# Minibinder design against a DUF1844 domain protein

The binder covers a mostly helical surface of a DUF1844 domain-containing protein from a Deltaproteobacteria bacterium, where leucines and a tyrosine lie among serines and charged side chains. All structures and binding effects here are computed, and none comes from an experiment.

Target sequence: MGEERVEEKKGFKVVDKRFFARKEENAQKEETRSQESIPKITFSSFIYSLSTTCLMHLGEIPEPTTKQIQKNLPMAKQTIDLLEILAEKTKGNLTPEEDGLLKSLLTELRIRYIKAISQT

Starting binder, a 74-residue minibinder: QSISVREARELIERVYEEGDEEAMRELEEVIERLGGSSAFILRDALRAVKNGDPAAMRFLLAMLERLIREAEAQ

Here is the predicted structure of the unmutated complex.
């Protein structure tokens, strides 16, 4: 009596591209039900979130819980470095819109970072 | 001619909550006037706000609030 895990969720049998549409249909039903409480996440959503975090660390916006400016320039730099890693790892895999957005955000955040360290 | 932070927040909320087309147009005008080199980013964020993206809403609010405050300081 084999466990279903040994069967590898039998979904492995459907990794063929021709079976892709049927597996995607079932996954979409489960994914939709699982995501009712979570907004659809796009790459743009992800980098907006990182950019907002960077602005918070730059002291441009208050920390949402305390409502106070909590400048943390090392963390702002780290967030910019993360976005740079994303730009490199996604090279060639972004839509023109996603690529343009990421590059523009990086430019904007770098400029604001330089301003922030010069005011300290 | 100039917009306050409170007014911008109200417009952003109307776009996010209701997809308000008039608020969209007013915000597009604000972005064009204040956005400078950031206008492209802000327009993209505004479109995402209309589509119900809460991360884009927080980003747009933060950026516009910052740009409005910068303009008021001049």
């Amino acid at each position: 009596m084999g466990e279903e895990r040994v069967e590898e969720k039998k979904g492995f049998k459907v990794v063929d591209k021709r079976f892709f549409a049927r597996k995607e249909e079932n996954a979409q039903k489960e994914e939709t039900r699982s995501q009712e409480s979570i907004p659809k996440i796009t790459f743009s959503s992800f980098i907006y979130s990182l950019s907002t975090t960077c602005l918070m660390h730059l002291g441009e916006i208050p920390e949402p819980t305390t409502k106070q400016i909590q400048k943390n320039l090392p963390m702002a730099k780290q967030t910019i470095d993360l976005l740079e890693i994303l730009a490199e790892k996604t090279k060639g895999n972004l839509t023109p819109e996603e690529d343009g957005l990421l590059k523009s955000l990086l430019t904007e955040l770098r400029i604001r970072y330089i301003k922030a360290i010069s005011q300290t | 001619q100039s917009i306050s932070v409170r007014e911008a927040r109200e417009l952003i909320e109307r776009v996010y909550e209701e997809g308000d087309e008039e608020a969209m147009r007013e915000l597009e005008e604000v972005i064009e006037r204040l956005g400078g080199s950031s206008a492209f980013i802000l327009r993209d964020a505004l479109r995402a706000v209309k589509n119900g993206d809460p991360a884009a809403m927080r980003f747009l609010l933060a950026m516009l609030e910052r740009l409005i405050r910068e303009a008021e300081a001049q």

The binder meets the target with its third and fourth helices. On helix 3, Ile41 rests against the target's Leu101, Ser104 and Leu105, and Asp44 hydrogen-bonds to the target's Tyr48. On helix 4, Phe59 and Met63 cover the target's Leu55, while Arg66 and Glu70 pair with the target's Glu60 and Arg112, respectively. Each design below edits the binder and is compared with the running best, initially this starting sequence.

Design 1. D44M is predicted to bind much worse. Asp44, on helix 3, hydrogen-bonds to the target's Tyr48 and touches Leu101. Methionine cannot replace that polar link and instead lies against the target's Ser104 and Leu105, with the binder in a different pose. The aspartate may therefore help set the binder's position.

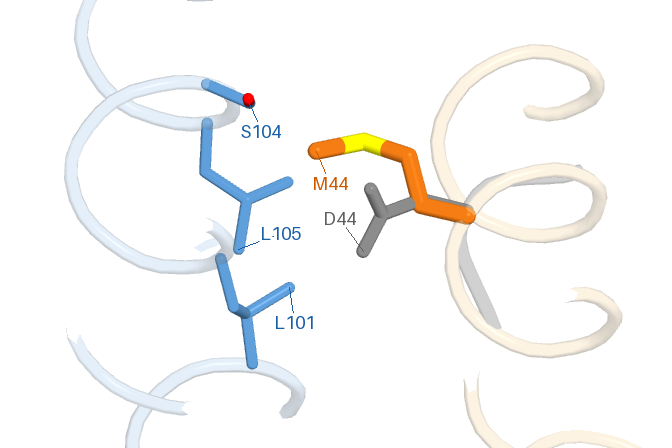
D44M near target Leu101, Ser104 and Leu105, with the earlier binder superposed; old side chains are gray, new ones orange and target residues blue. Throughout, dashed lines are the polar contacts of just the one model drawn; the text follows the consensus of the predictions, so the two can differ.

Design 2. With D53E, A55L and A56L, computed binding goes down sharply. Asp53, in the loop before helix 4, hydrogen-bonds to the target's Ser45, and the two alanines sit against the target's Ser45 and Tyr48. All three replacements are larger, so crowding is plausible, but the model finds no reliable placement from which to judge them.

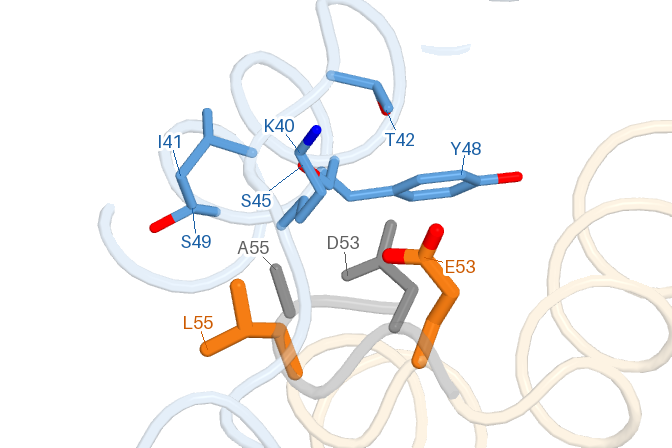
D53E and A55L beside target Thr42, Ser45, Tyr48 and Ser49.

Design 3. S37G, A48Q and R58Q leave predicted binding about the same. The original binder residues only graze the target, at Glu108, Tyr48 and Thr52 respectively. The glutamines keep those faint contacts and the glycine has no lasting partner, so little is gained or lost.

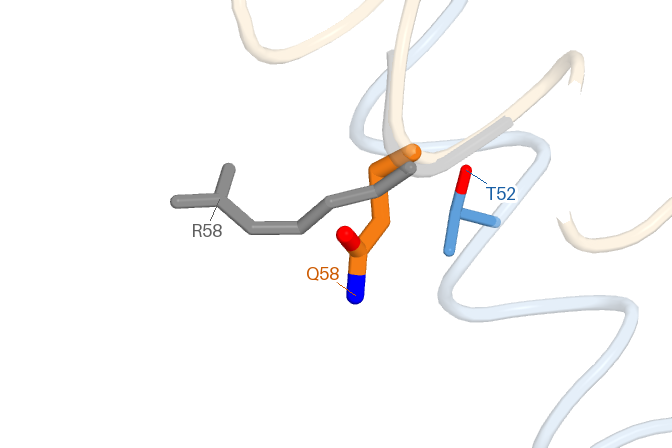
R58Q next to target Thr52.

Design 4. The combination S38R, F40D and F59I is computed to be highly unfavorable. It removes Ser38's hydrogen bond to the target's Glu108, Phe40's ring over the target's Gly100, and Phe59's ring among the target's Tyr48, Ser51, Leu55 and Leu105. No dependable pose emerges, and the loss cannot be assigned to one edit.

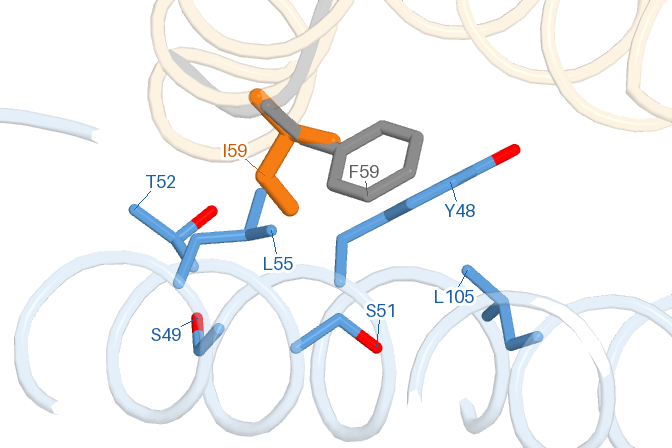
F59I superposed on the earlier pose, among target Tyr48, Ser51, Leu55 and Leu105.

Design 5. F40E, F59M and M63L give a design that is far less likely to bind, by the model. The original side chains cover target surface from Gly100 to Leu55, but none of their replacements holds a steady contact. The binder shifts, and its Asp44 leaves the target's Tyr48 and Leu101. Two replacements are still hydrophobic, so shape may matter too, although the new charge at position 40 could also be responsible.

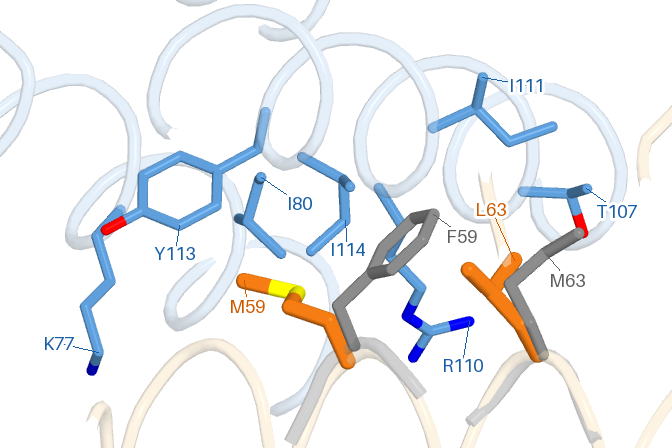
F59M and M63L, with the earlier binder superposed, and target Ile80, Thr107, Ile111 and Ile114.

Design 6. A much weaker binder is expected from D44E, A62S and R66E. In a changed pose, the longer Glu44 hydrogen-bonds to the target's Ser104 instead of Tyr48. Ser62 loses the alanine's contact with the target's Ile61. Glu66 gives up the arginine's salt bridge to the target's Glu60, which it would probably repel, and only brushes the target's Lys67.

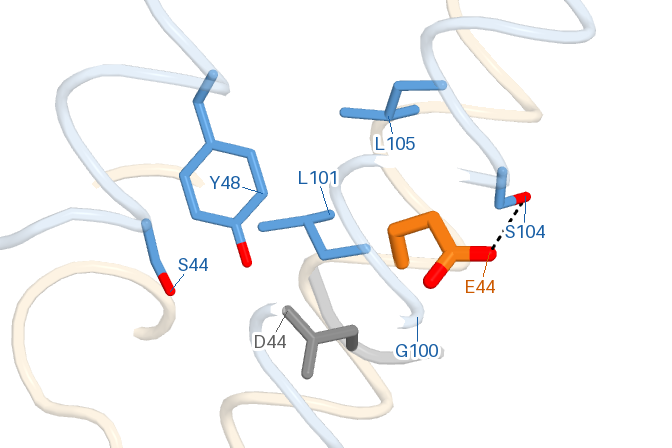
D44E with target Tyr48, Leu101, Ser104 and Leu105.

Design 7. Computed binding falls steeply with F59I, R66M and E70R. These helix 4 edits remove the central aromatic ring and the salt bridges to the target's Glu60 and Arg112, and the model cannot place the binder with confidence. F59I is shared with design 4, but has not been tested alone.

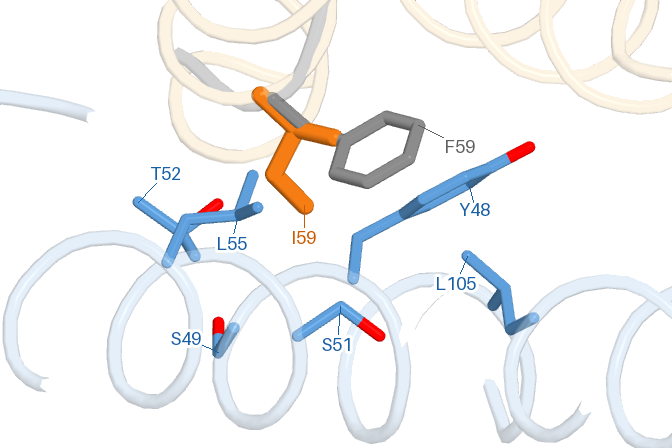
F59I superposed on the earlier pose, with target Tyr48, Thr52, Leu55 and Leu105.

Design 8. F40I, A45L and R66G together are predicted to bind far worse. Ile40 and Gly66 lose their predecessors' contacts with the target's Gly100 and Glu60. Leu45 still touches the target's Tyr48, but the backbone hydrogen bond made by Ala45 is gone, as are the contacts of the binder's Asp44. Leucine may be too bulky here, and glycine may weaken helix 4. A new salt bridge from the binder's Glu70 to the target's Lys115 does not compensate.

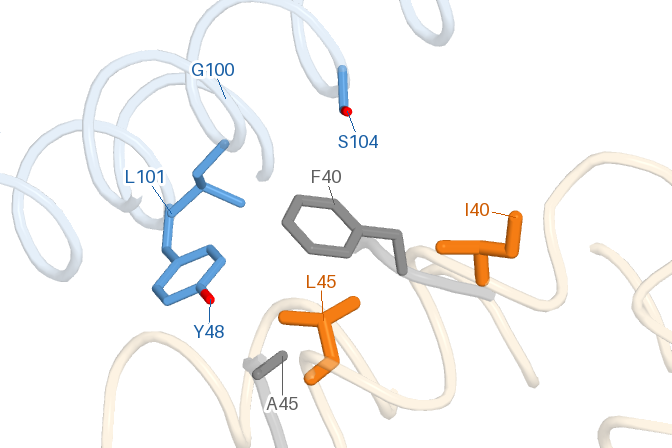
F40I and A45L near target Tyr48, Gly100 and Leu101.

Design 9. E70W is computed to be strongly unfavorable. Glu70, near the end of helix 4, forms a salt bridge with the target's Arg112. The uncharged tryptophan instead settles on the target's Pro62 and Ile69 in a different pose, suggesting that the charge pair helps orient the helix.

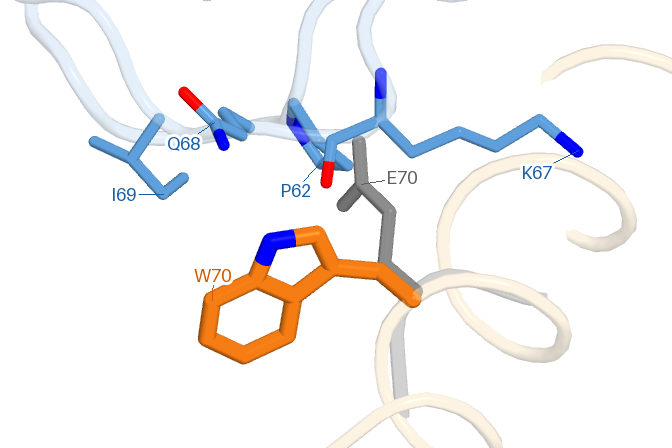
E70W, with the earlier binder superposed, near target Pro62 and Ile69.

Design 10. With E70Y, the design is expected to be a weaker binder. Tyrosine likewise trades the salt bridge to the target's Arg112 for contact with Pro62 and Ile69, and the pose again differs. The penalty is smaller than with tryptophan, though the contacts do not show why.

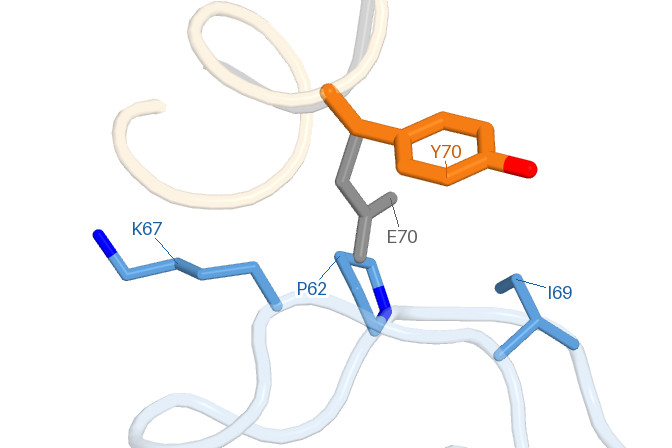
E70Y, with the earlier binder superposed, near target Pro62, Lys67 and Ile69.

Design 11. P54F, A62E and R66L make binding much less likely, by the model, and no trustworthy pose results. Pro54 has no steady target contact, but may help start helix 4. A62E puts an acid where alanine touches the target's Ile61, next to the acidic Glu60, while R66L removes Glu60's positive partner. Any of these could contribute.

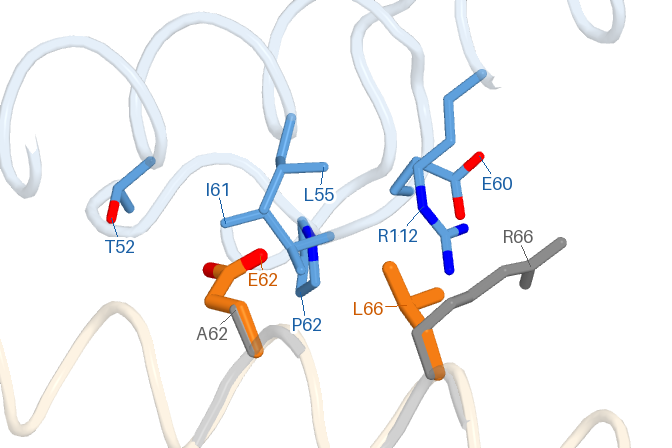
R66L and A62E superposed on the earlier pose, near target Leu55, Glu60 and Ile61.

Design 12. Computed binding goes down with I41T, A55Y and M63H. Thr41 keeps the isoleucine's neighbors and adds a hydrogen bond to the target's Glu108. Tyr55 extends from the target's Ser45 to its Ile41 and Ser49. His63 hydrogen-bonds to the target's Glu108 and Arg112 but loses the methionine's contact with Leu55. The added polar links may not repay the lost hydrophobic cover.

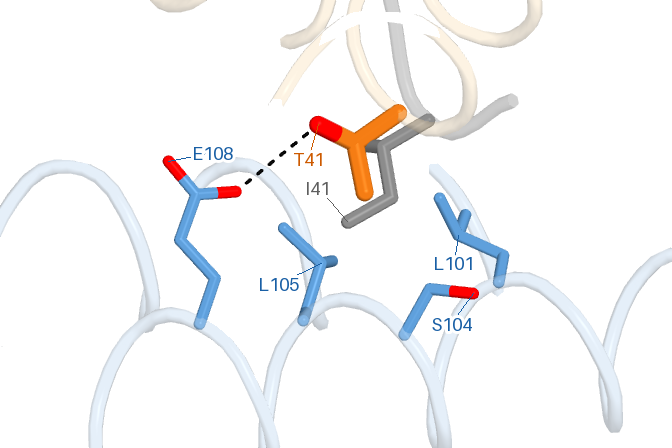
I41T beside target Leu101, Ser104, Leu105 and Glu108.

Design 13. S37R is predicted to bind much better and becomes the running best. From the loop before helix 3, serine hardly reaches the target's Glu108. Arginine is long enough to form a salt bridge with it and lie against the target's Ile111. These gains apparently outweigh the nearby positive charge of the target's Arg112.

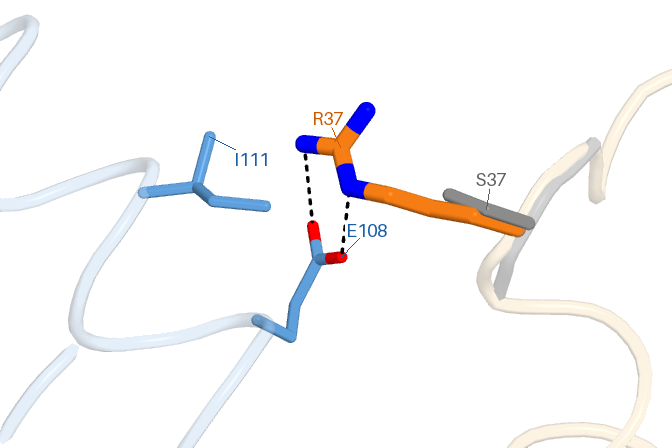
S37R, with the earlier binder superposed, beside target Glu108 and Ile111.

Design 14. R37S, M57A and L61E are computed to be unfavorable, so Arg37 stays. Restoring serine forfeits the salt bridge to the target's Glu108 and the contact with Ile111, the likeliest cause. Binder positions 57 and 61 have no steady target contact before or after, though their edits could affect the binder's own fold.

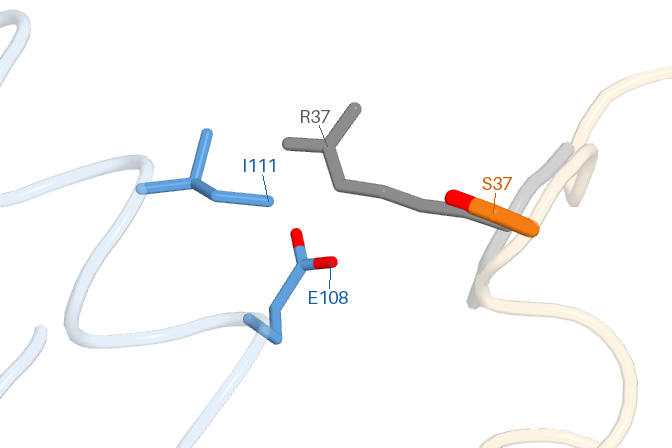
R37S beside target Glu108 and Ile111.

Design 15. A56V is expected to give a far weaker binder. Ala56, on helix 4, sits against the target's Tyr48, and valine touches Ser45 as well. Other contacts rearrange: the binder's Ala55 moves from the target's Ser45 to Ser49, its Ile41 gains a backbone hydrogen bond to Tyr48, and its Glu70 loses the salt bridge to Arg112. The branched side chain probably lacks room and disturbs how the helix sits.

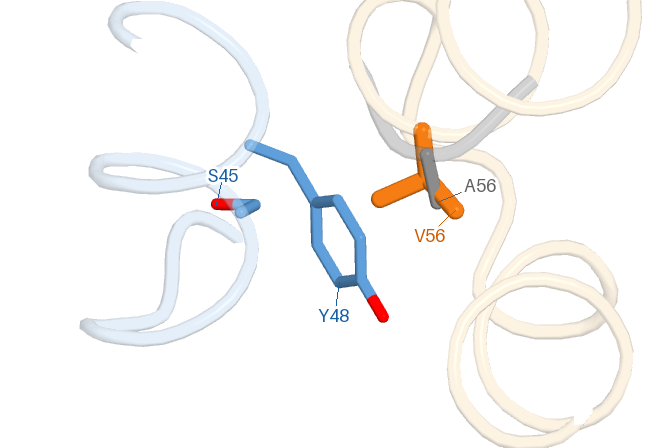
A56V against target Ser45 and Tyr48.

Design 16. With F40Y, A55N and R66I, computed binding goes up, and all three edits join Arg37 in the running best. Tyr40 keeps a ring on the target's Gly100 and Leu101 and adds a hydrogen bond to the backbone of Glu97. Asn55 hydrogen-bonds to both the side chain and backbone of the target's Ser45, which alanine only touches, and reaches Ser49. Ile66 exchanges the salt bridge to the target's Glu60 for packing against Leu55, Glu60 and Ile61, and removes a positive charge near Arg112. The binder's Glu70 also gains a salt bridge to the target's Lys115. The edits' separate contributions are unknown.

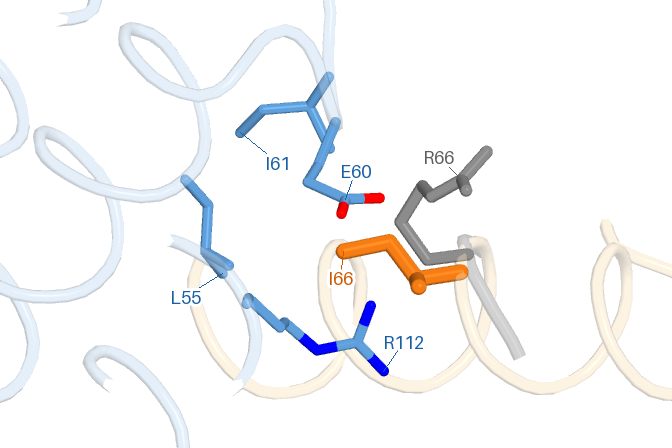
R66I among target Leu55, Glu60, Ile61 and Arg112.

Design 17. R37W, I41V and D44W are predicted to bind worse. Trp37 lies on the target's Ser104, Thr107 and Glu108 without a salt bridge, and Trp44 touches the target's Glu97 instead of hydrogen-bonding to Tyr48. Val41 keeps the isoleucine's contacts and adds the target's Leu101. The pose shifts and the binder's Glu70 loses the target's Lys115. The large rings seem poor substitutes for the polar links.

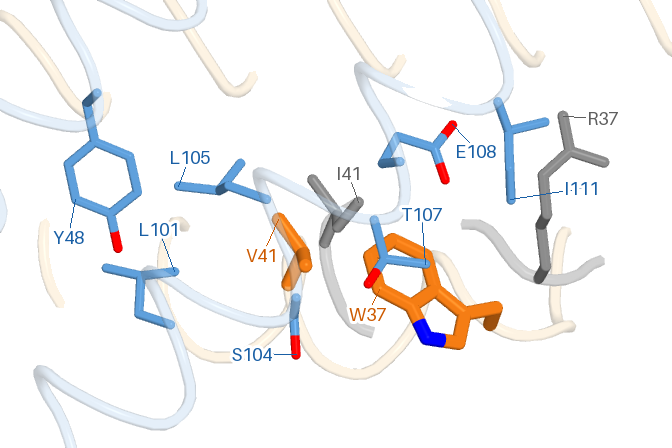
I41V and R37W near target Ser104, Leu105, Thr107 and Glu108.

Design 18. I41W alone is less likely to bind, by the model. Tryptophan keeps the isoleucine's contacts with the target's Ser104 and Leu105 and spreads onto Glu108. The binder's Ser38 loses its hydrogen bond to that glutamate, and its Glu70 loses the target's Lys115, suggesting that the ring crowds the site.

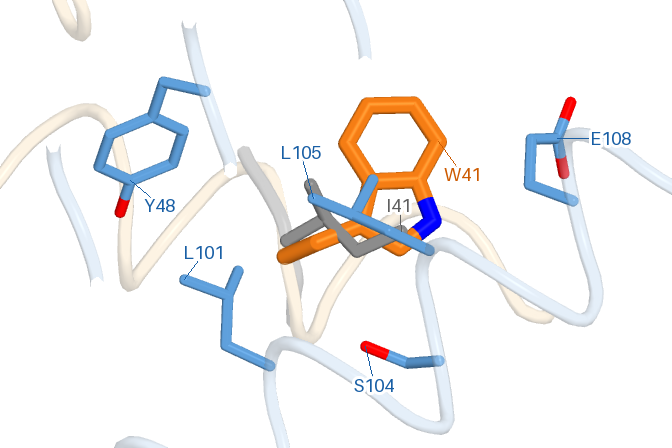
I41W against target Ser104, Leu105 and Glu108.

Design 19. I41T, N55L and A62M are expected to weaken binding. Thr41 touches the target's Leu101 and Leu105 with less hydrophobic surface than isoleucine. Leu55 stays against the target's Ser45 and Ser49 but cannot make the asparagine's hydrogen bonds. Met62 reaches only the target's Ile61, as alanine does, while the binder's Met63 loses the target's Leu55. These losses plausibly outweigh some added packing of the binder's Arg37 on the target's Glu108.

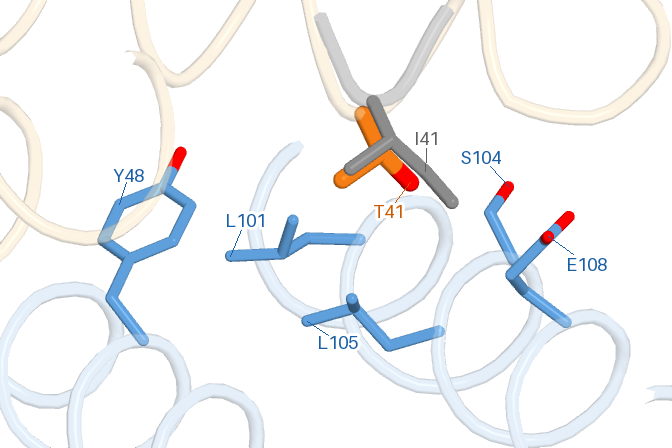
I41T near target Tyr48, Leu101 and Leu105.

The best design overall is design 16, which carries S37R, F40Y, A55N and R66I. It is predicted to bind much better than the starting sequence, and its interface is modelled with confidence.

Final sequence: QSISVREARELIERVYEEGDEEAMRELEEVIERLGGRSAYILRDALRAVKNGDPNAMRFLLAMLEILIREAEAQ

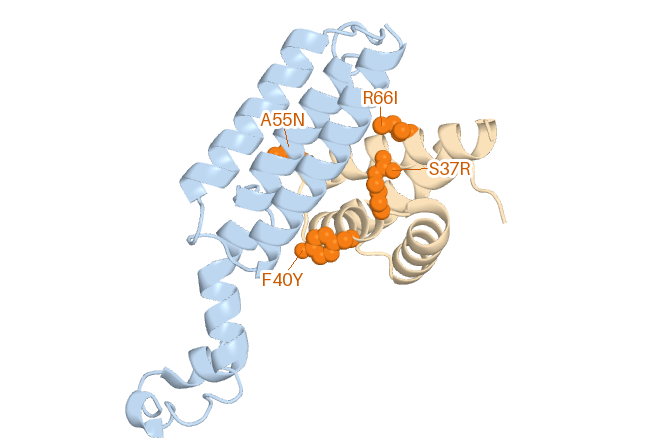
The final complex, with the target pale blue, the binder pale orange and the side chains that differ from the start as orange spheres.

The predictions favor a hydrophobic center of moderate bulk: the binder's Ile41, Phe59, Met63 and Ile66 covering the target's Leu105, Tyr48, Leu55 and Ile61. Close to the target's Tyr48 they favor small residues, clearly at binder position 56 and more tentatively at 45. Evidence for Phe59 and Met63 comes only from combined edits.

Around that center, the predictions favor well-placed polar partners. Binder position 37 does best with an arginine reaching the target's Glu108, position 44 with an aspartate hydrogen-bonded to the target's Tyr48, and position 70 with an acid facing the target's Arg112 and Lys115. Tyr40 and Asn55, favored as a set with Ile66, supply hydrogen bonds to the target's Glu97 backbone and Ser45.

The edits to avoid, by these predictions, are added bulk at binder position 56, tryptophan at 41, methionine at 44 and aromatic rings at 70. On this surface, a larger side chain that touches more of the target often costs a hydrogen bond or salt bridge that the model appears to value more.